Interviewer: The target is a MoaD/ThiS family protein from a Nitrososphaeria archaeon.

Target sequence: MQTVLINGSRSDTSSVFIGESLIRIEVRFYAYLREITGKHSESIILKEGSTIIDALKLIIDKYGEHMRRYILDDEGQIRNNITIAINAQRIDRARIEGYPLNDGDVLVIIPPTAGGIND

Starting minibinder sequence: MEEDKEQEKKLKQFIIKMAEKQEDYKLLLVEVKIIPKGKLDIDMIFLLPNGTIVLIEMIVKPDDPKIKKRILDHINEKIEEAKKKQ

Backbone model:
């Protein structure tokens, strides 16, 4: 019964829910992501048990095609040159699928440096 | 506007070349932008061998004669700080 249901019955805010735990994730934006979002960071709310992919889908749905093209390739997969980090730790590409998030996690989406490539 | 882009590019390239000389971390991202009042906003992301990501932002004055030293000192400070948390 517990923390997830704190104030299950109180003021009219929609923060009341029964039997479902939520987590809060901070997403930090750099480079073009700051231009798309107009923000340095954003908190998002997900169901407990949500994954990195779930967080990315939420961000993409919110900010539209520019965000999608920046993060995903034409086949809908995270671009090979994107680095994903959780709590200042890089997550290997092979581990991203199904990677679970916890309350308070910080997600960073990192493209390669532009100067590291010819152009 | 053209001079602003050249200034951003010049400093960005300095940081890239400095990072290429380092063996104990790798530069993942650097962005240099002119912001209001003619200051430079520098965002850098480094990767340590153990997978640790170091996020650095600093604001500097482009006419600071010690700008390169300030950048290098700040990077070193943050990298050493991140190493100690391992």

Designer: Every structure and binding effect here is computed rather than measured.

Interviewer: Is the E31P+E57H design better, worse or the same as the starting binder?

Designer: Far worse, by prediction. The binder's Glu31, in its first strand, rests against target Ala31 and hydrogen-bonds to its backbone, while binder Glu57 only grazes target His40. The mutant has no reliable bound arrangement, so its contacts are unknown. Proline may disrupt the strand, but the two mutations aren't separated. The starting binder remains the template, the best design so far, on which the next mutations are made.

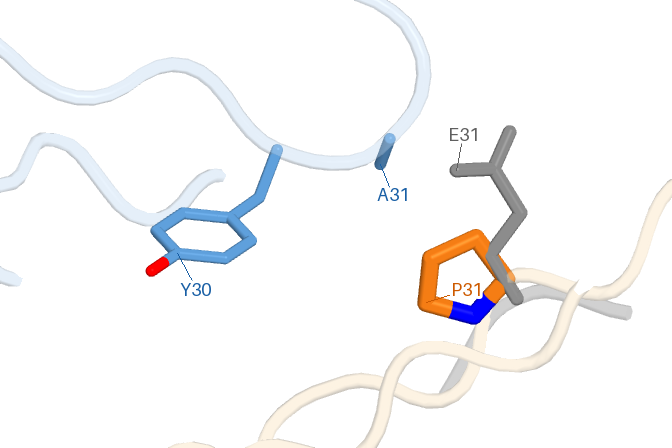
E31P near target Tyr30 and Ala31, with the old side chain gray, the new one orange and target residues blue. Only one of the repeated predictions is pictured each time, with dashes for its possible hydrogen bonds; the discussion ignores those that don't recur across predictions.

Interviewer: L29Y: good idea or bad idea for binding?

Designer: Bad idea; predicted binding drops. Leu29, also in the binder's first strand, lies against target Ile110 and Pro111. Tyrosine keeps Pro111 but trades Ile110 for target Ala31, and binder Glu31 loses its hold on that alanine. The larger, more polar side chain seems to fit this nonpolar patch less well, so leucine stays.

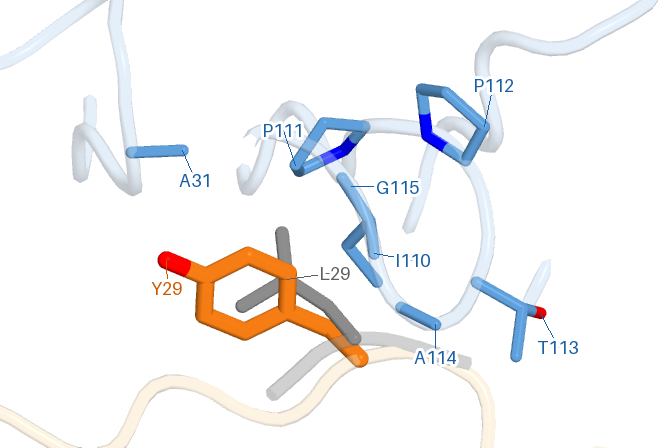
L29Y with target Ala31 and the stretch from Ile110 to Gly115.

Interviewer: Is the interaction likely to be reinforced by G51N+K69Q?

Designer: Yes, it is predicted to be reinforced, and this becomes the template. Gly51, in the binder's third strand, makes a backbone-to-backbone hydrogen bond with target Arg90. Asparagine keeps that bond and adds a side chain that leans on the arginine and hydrogen-bonds to it. Binder position 69, in the second helix, makes no lasting target contact either way. That points toward Asn51, although neither mutation is tested alone.

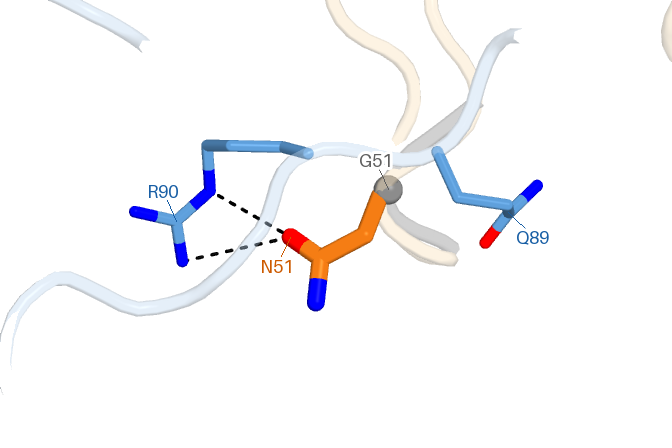
G51N beside target Gln89 and Arg90.

Interviewer: Is binding lost with D41E+L47E?

Designer: No, the prediction is a gain, and both mutations carry forward. Both lie in the binder's second strand. Asp41 has no stable partner on the target, whereas the longer Glu41 reaches target Arg34 for a salt bridge. Binder Glu47 lies against target Arg90 as leucine does and adds a salt bridge, though binder Asn51 gives up its side-chain hydrogen bond there. Pairing acids with arginines plausibly helps, but this design can't tell us which pair matters.

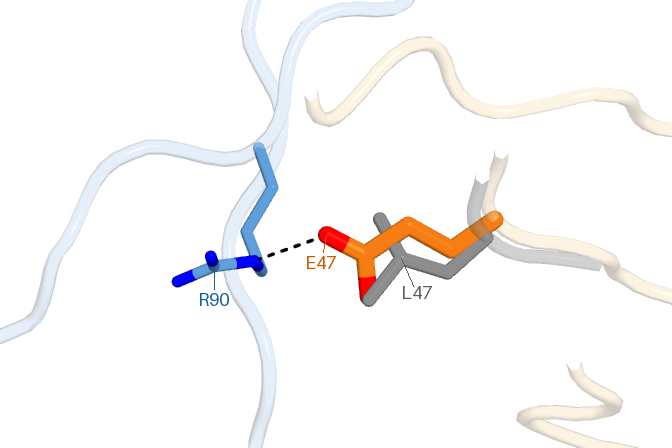
L47E beside target Arg90.

Interviewer: Should L29H be considered a gain-of-binding mutation?

Designer: No, it loses a great deal of predicted binding and is discarded. The binder's His29 hydrogen-bonds to the backbone of target Pro112, and its own backbone bonds to target Thr113, but leucine's packing against target Ile110 and Pro111 disappears. The polar contacts apparently can't replace that nonpolar fit.

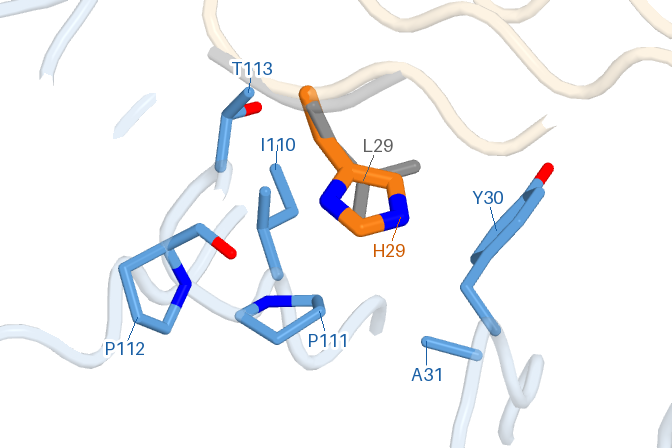
L29H among target Tyr30, Ala31 and Ile110 through Thr113.

Interviewer: What does E31D do to affinity for the target?

Designer: It raises predicted affinity, so Asp31 joins the template. In the outgoing template, binder Glu31 touches target Ala31 and hydrogen-bonds to its backbone, but also sits near the negative charge of target Glu35. The shorter aspartate still touches the alanine, without the hydrogen bond or the close like charge. Binder Leu29 also gains contact with target Tyr30, and binder Ile53 with target Gln89. Less repulsion and closer packing may outweigh the lost bond.

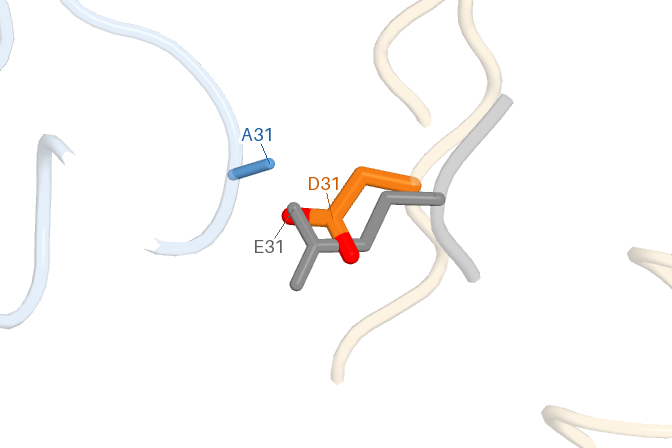
E31D beside target Ala31.

Interviewer: Is L55E better, worse or the same as the template?

Designer: Better in the predictions, and it is kept. Leu55, in the binder's third strand, nestles against target Tyr30 and Val108. Glutamate preserves both contacts while adding a hydrogen bond to that tyrosine and a salt bridge to target Arg28. Binder Glu57 loses its own hydrogen bond to target Tyr30 and its salt bridge to target Arg34. Even so, the site seems to suit glutamate's combination of a nonpolar stem and a charged tip.

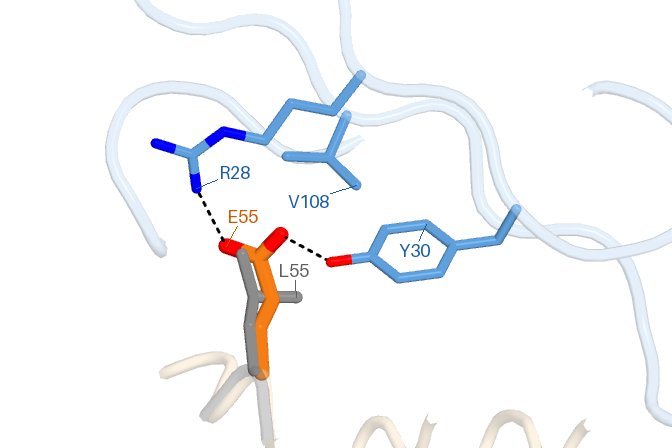
L55E with target Arg28, Tyr30 and Val108.

Interviewer: Is N51E a good or a bad idea for binding?

Designer: A bad one; computed binding falls, and Asn51 stays. The binder's Glu51 retains the backbone bond and packing with target Arg90, adds a salt bridge to it, and makes a backbone hydrogen bond to target Gln89. However, it also brings a negative charge close to target Asp92. That repulsion may cost more than the new contacts provide.

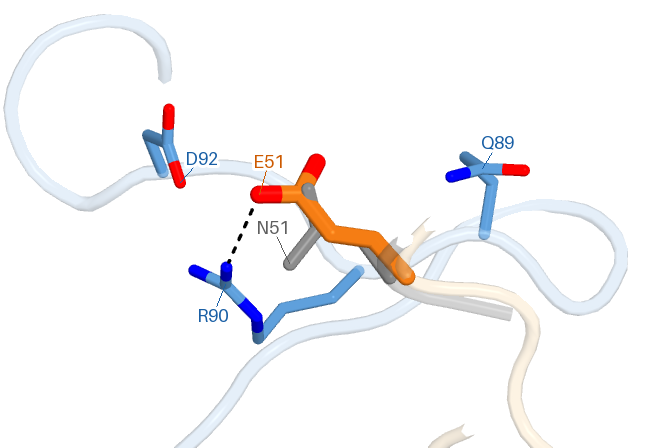
N51E with target Gln89, Arg90 and Asp92.

Interviewer: Is I53F likely to strengthen the interaction?

Designer: No, it is predicted to undermine it severely, so the template stands. Ile53, in the binder's third strand, sits among target Ala85, Ala88, Arg90 and Ile110, pairing its backbone with that of Ala88. Phenylalanine keeps all this and reaches target Thr83 too, but binder Glu47 and Asn51 no longer rest against target Arg90. The ring may be too bulky, disturbing its neighbors to make room.

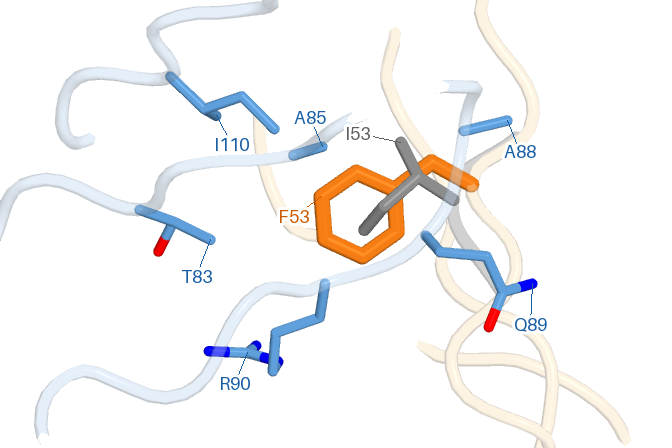
I53F among target Thr83, Ala85, Ala88, Gln89, Arg90 and Ile110.

Interviewer: Is binding lost with L29F+I53V?

Designer: No, predicted binding is preserved, though without a gain the template is unchanged. Binder Phe29 keeps leucine's contacts with target Tyr30, Ile110 and Pro111 and adds target Ala31, which binder Asp31 stops touching. Binder Val53 loses target Ile110 but retains its other partners. Unlike tyrosine and histidine at binder position 29, phenylalanine here still reaches Ile110, which may be why it is tolerated.

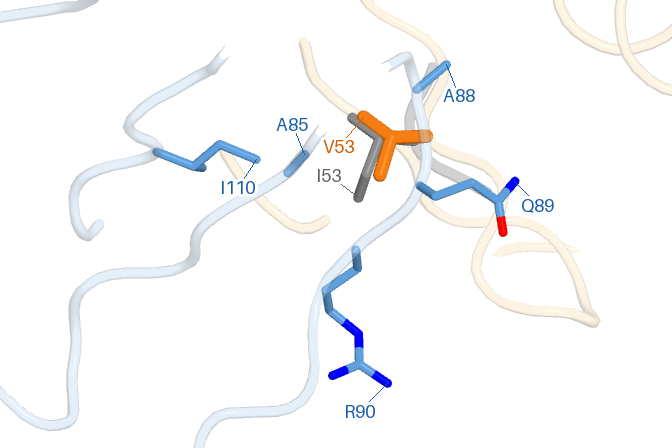
I53V with target Ala85, Ala88, Gln89, Arg90 and Ile110.

Interviewer: Does E47L count as a gain-of-binding mutation?

Designer: No, it is computed to be neutral, and Glu47 stays. Restoring the binder's leucine removes the salt bridge to target Arg90 but keeps the packing, and binder Asn51 recovers its side-chain hydrogen bond to that arginine. Binder Ile53 meanwhile trades target Arg90 for Val108. The salt bridge thus looks dispensable, which hints that D41E matters more in the earlier D41E+L47E pair.

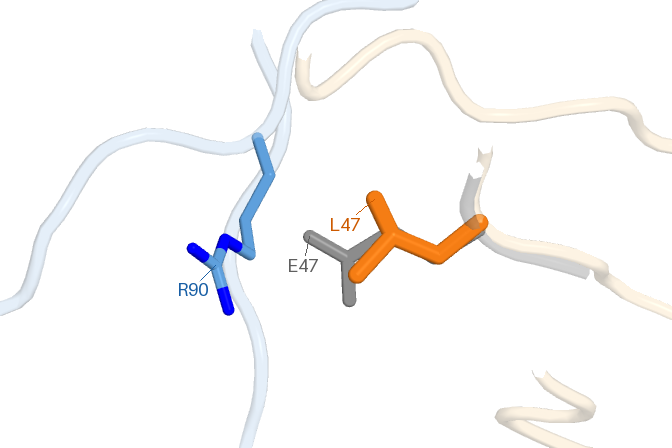
E47L beside target Arg90.

Interviewer: What does N51Q+I53V do to affinity?

Designer: It leaves predicted affinity about where it is, and neither mutation is adopted. Binder Gln51 keeps the backbone bond and packing with target Arg90 and hydrogen-bonds to target Asp92. Binder Val53 again falls short of target Ile110. A neutral amide being tolerated near Asp92 fits the idea that glutamate's trouble there is its charge.

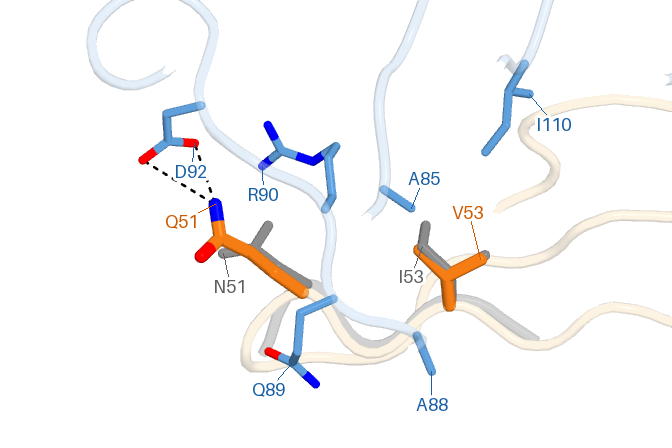
N51Q+I53V with target Ala85, Ala88, Gln89, Arg90, Asp92 and Ile110.

Interviewer: How does T52Q compare with the template: better, worse or the same?

Designer: About the same in modelled binding, so threonine stays. Thr52, in the binder's third strand, hydrogen-bonds to target Gln89, whereas glutamine only brushes target Ala88 and Gln89. That hydrogen bond appears to contribute little, perhaps because water can satisfy the same groups.

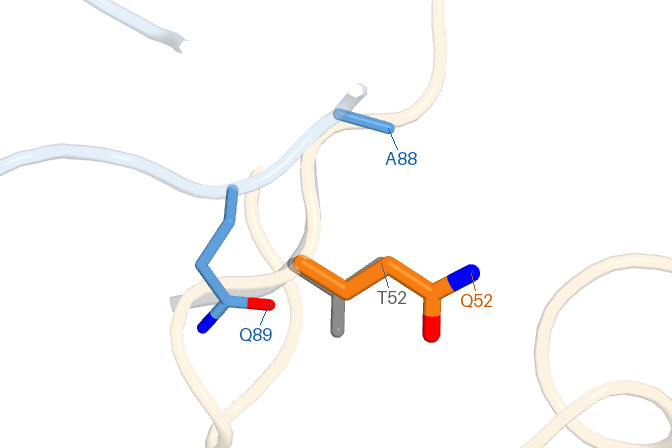
T52Q beside target Ala88 and Gln89.

Interviewer: L29F+E55L: good idea or bad idea?

Designer: Bad idea; predicted binding drops sharply, and the pair is discarded. Binder Leu55 keeps only target Val108, losing glutamate's salt bridge to target Arg28 and its bond and packing with target Tyr30. Binder Phe29 adds target Ala31 and Thr113 but this time misses Ile110. Binder Asp31 also comes away from target Ala31, and binder Ile53 from target Ala85. Undoing L55E probably contributes, though phenylalanine may share the blame.

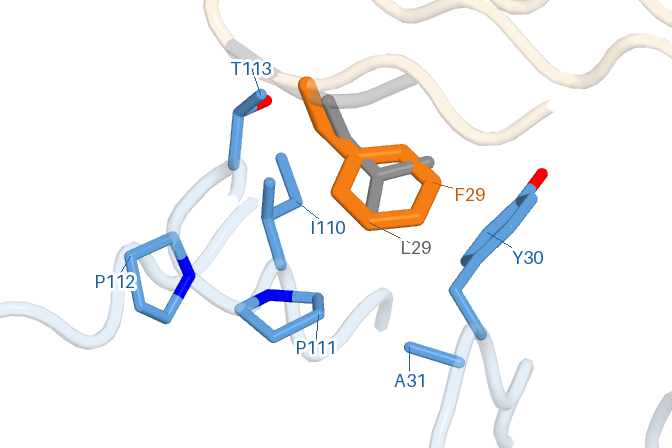
L29F among target Tyr30, Ala31 and Ile110 through Thr113.

Interviewer: Is L28T+D43W likely to reinforce the interaction?

Designer: No, it is expected to weaken it, and the template stands. In the binder's first strand, Thr28 gives up leucine's contact with target Ile110 and makes a backbone hydrogen bond to target Thr113, while binder Val30 stops resting on Thr113. In the second strand, Trp43 lies against target Tyr30, Arg34 and His40 but lacks aspartate's salt bridge to Arg34. Either the lost packing or the lost charge pair could be responsible.

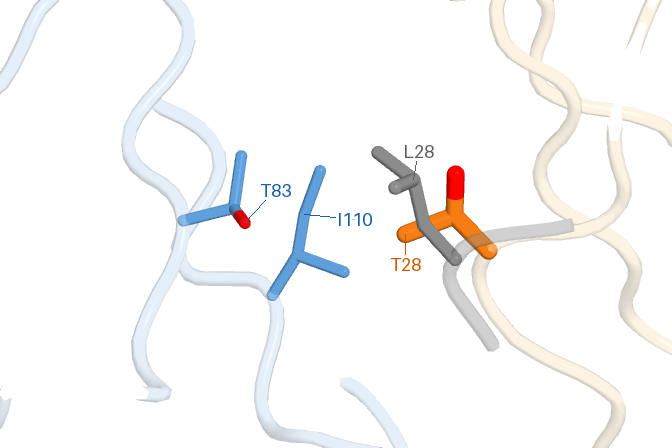
L28T near target Thr83 and Ile110.

Interviewer: Is binding lost with D31I+I53H?

Designer: Yes, predicted binding declines steeply, so neither is kept. Binder Ile31 touches target Ala31 just as aspartate does. Binder His53 holds on to target Ala88 and Arg90 but loses Ala85 and Ile110. Farther off, binder Val30 loses its contacts with target Thr113, and binder Glu41 its salt bridge to target Arg34. A polar ring may be ill suited to the largely nonpolar site around position 53, but its effect isn't isolated.

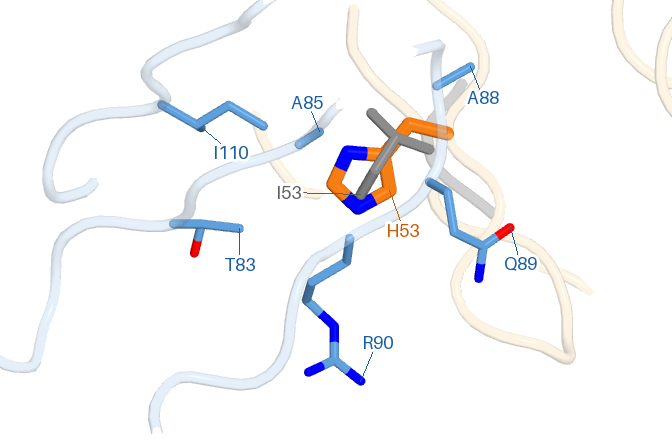
I53H among target Thr83, Ala85, Ala88, Gln89, Arg90 and Ile110.

Interviewer: Should H74R be considered a gain-of-binding mutation?

Designer: No, the prediction is neutral, and histidine stays. Position 74 is in the binder's second helix, where neither side chain makes a persistent contact with the target.

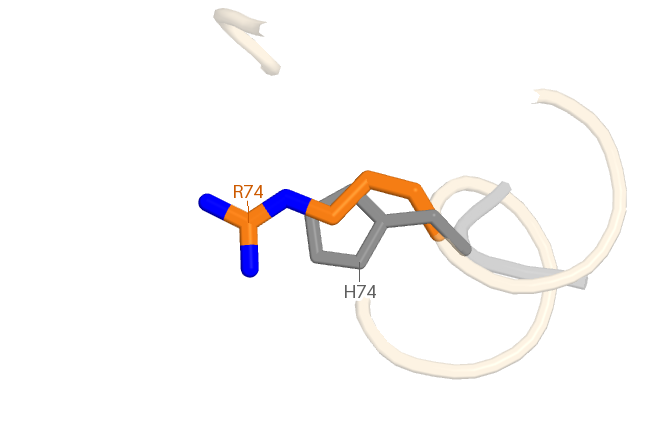
H74R, with no target residue close enough to be drawn.

Interviewer: What does E47K do to affinity for the target?

Designer: It lowers predicted affinity, so Glu47 stays. Binder Lys47 still lies against target Arg90, but the salt bridge is gone. Leucine loses that bridge too with no apparent penalty, so the likelier problem is lysine's positive charge beside the arginine.

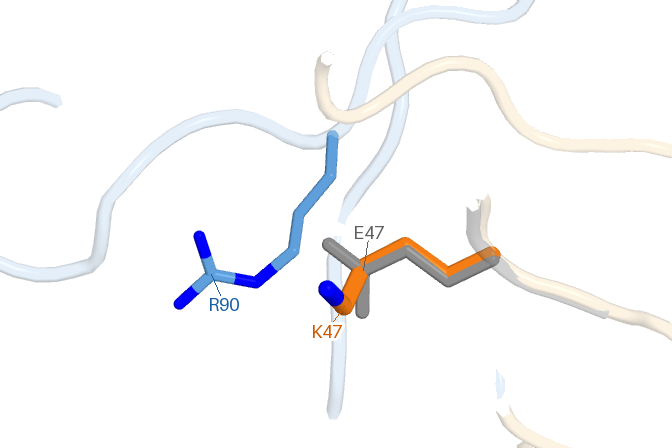
E47K beside target Arg90.

Interviewer: Is E41Q+E55D better, worse or the same as the template?

Designer: Far worse in computed binding, so the template stands. Binder Gln41 loses the salt bridge to target Arg34 and merely skims that residue and target His40. Binder Asp55 keeps the hydrogen bond and packing with target Tyr30 but reaches neither Arg28 nor Val108. Binder Asp43 also loses target Tyr30, and binder Ile53 loses target Ala85. One mutation removes charge and the other removes length, and either or both may account for the drop.

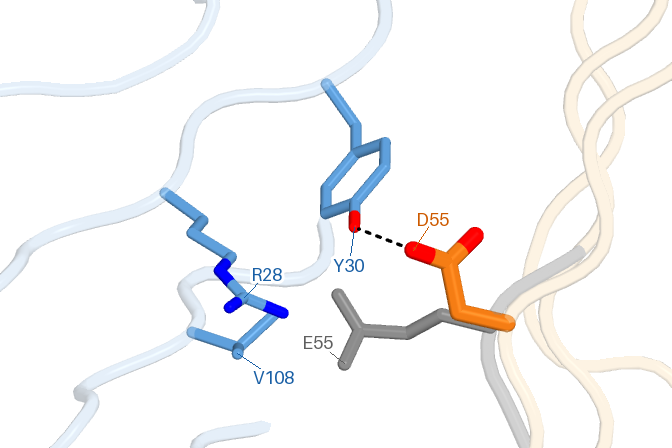
E55D with target Arg28, Tyr30 and Val108.

Interviewer: Which design comes out best overall?

Designer: The one carrying E31D+D41E+L47E+G51N+L55E+K69Q. It is predicted to bind far better than the starting binder, and its interface is modelled with confidence.

Final sequence: MEEDKEQEKKLKQFIIKMAEKQEDYKLLLVDVKIIPKGKLEIDMIFELPNNTIVEIEMIVKPDDPKIKQRILDHINEKIEEAKKKQ

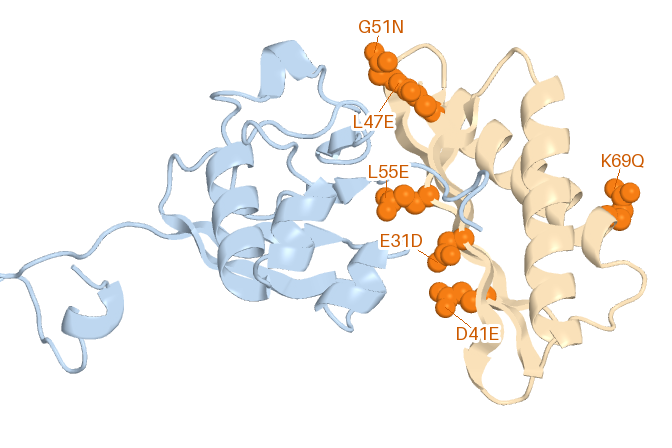
The whole final complex, with the target pale blue, the binder pale orange and the side chains that differ from the start as orange spheres.

Interviewer: What does this target want from a binder?

Designer: The predictions favor three strands that cover a nonpolar patch and offer acids to the arginines around it. Binder Leu28, Leu29, Ile45 and Ile53 all meet target Ile110, and the backbone at binder positions 51 and 53 pairs with target Arg90 and Ala88. Leucine suits binder position 29, where tyrosine and histidine do worse and phenylalanine is tolerated in only one of two pairings. Binder position 53 favors a compact, branched side chain, isoleucine or perhaps valine, and both designs with a ring there fare much worse.

Around that patch, the favored arrangement has binder Glu55 reaching target Arg28 while touching Tyr30 and Val108, binder Glu41 and Asp43 pairing with target Arg34, and a short aspartate at binder position 31. Beside target Arg90, binder position 47 accepts glutamate or leucine, and position 51 suits a neutral amide. The predictions argue against giving up nonpolar packing for hydrogen bonds, and against putting like charges together, whether that is binder Lys47 by target Arg90, binder Glu51 by target Asp92 or binder Glu31 by target Glu35.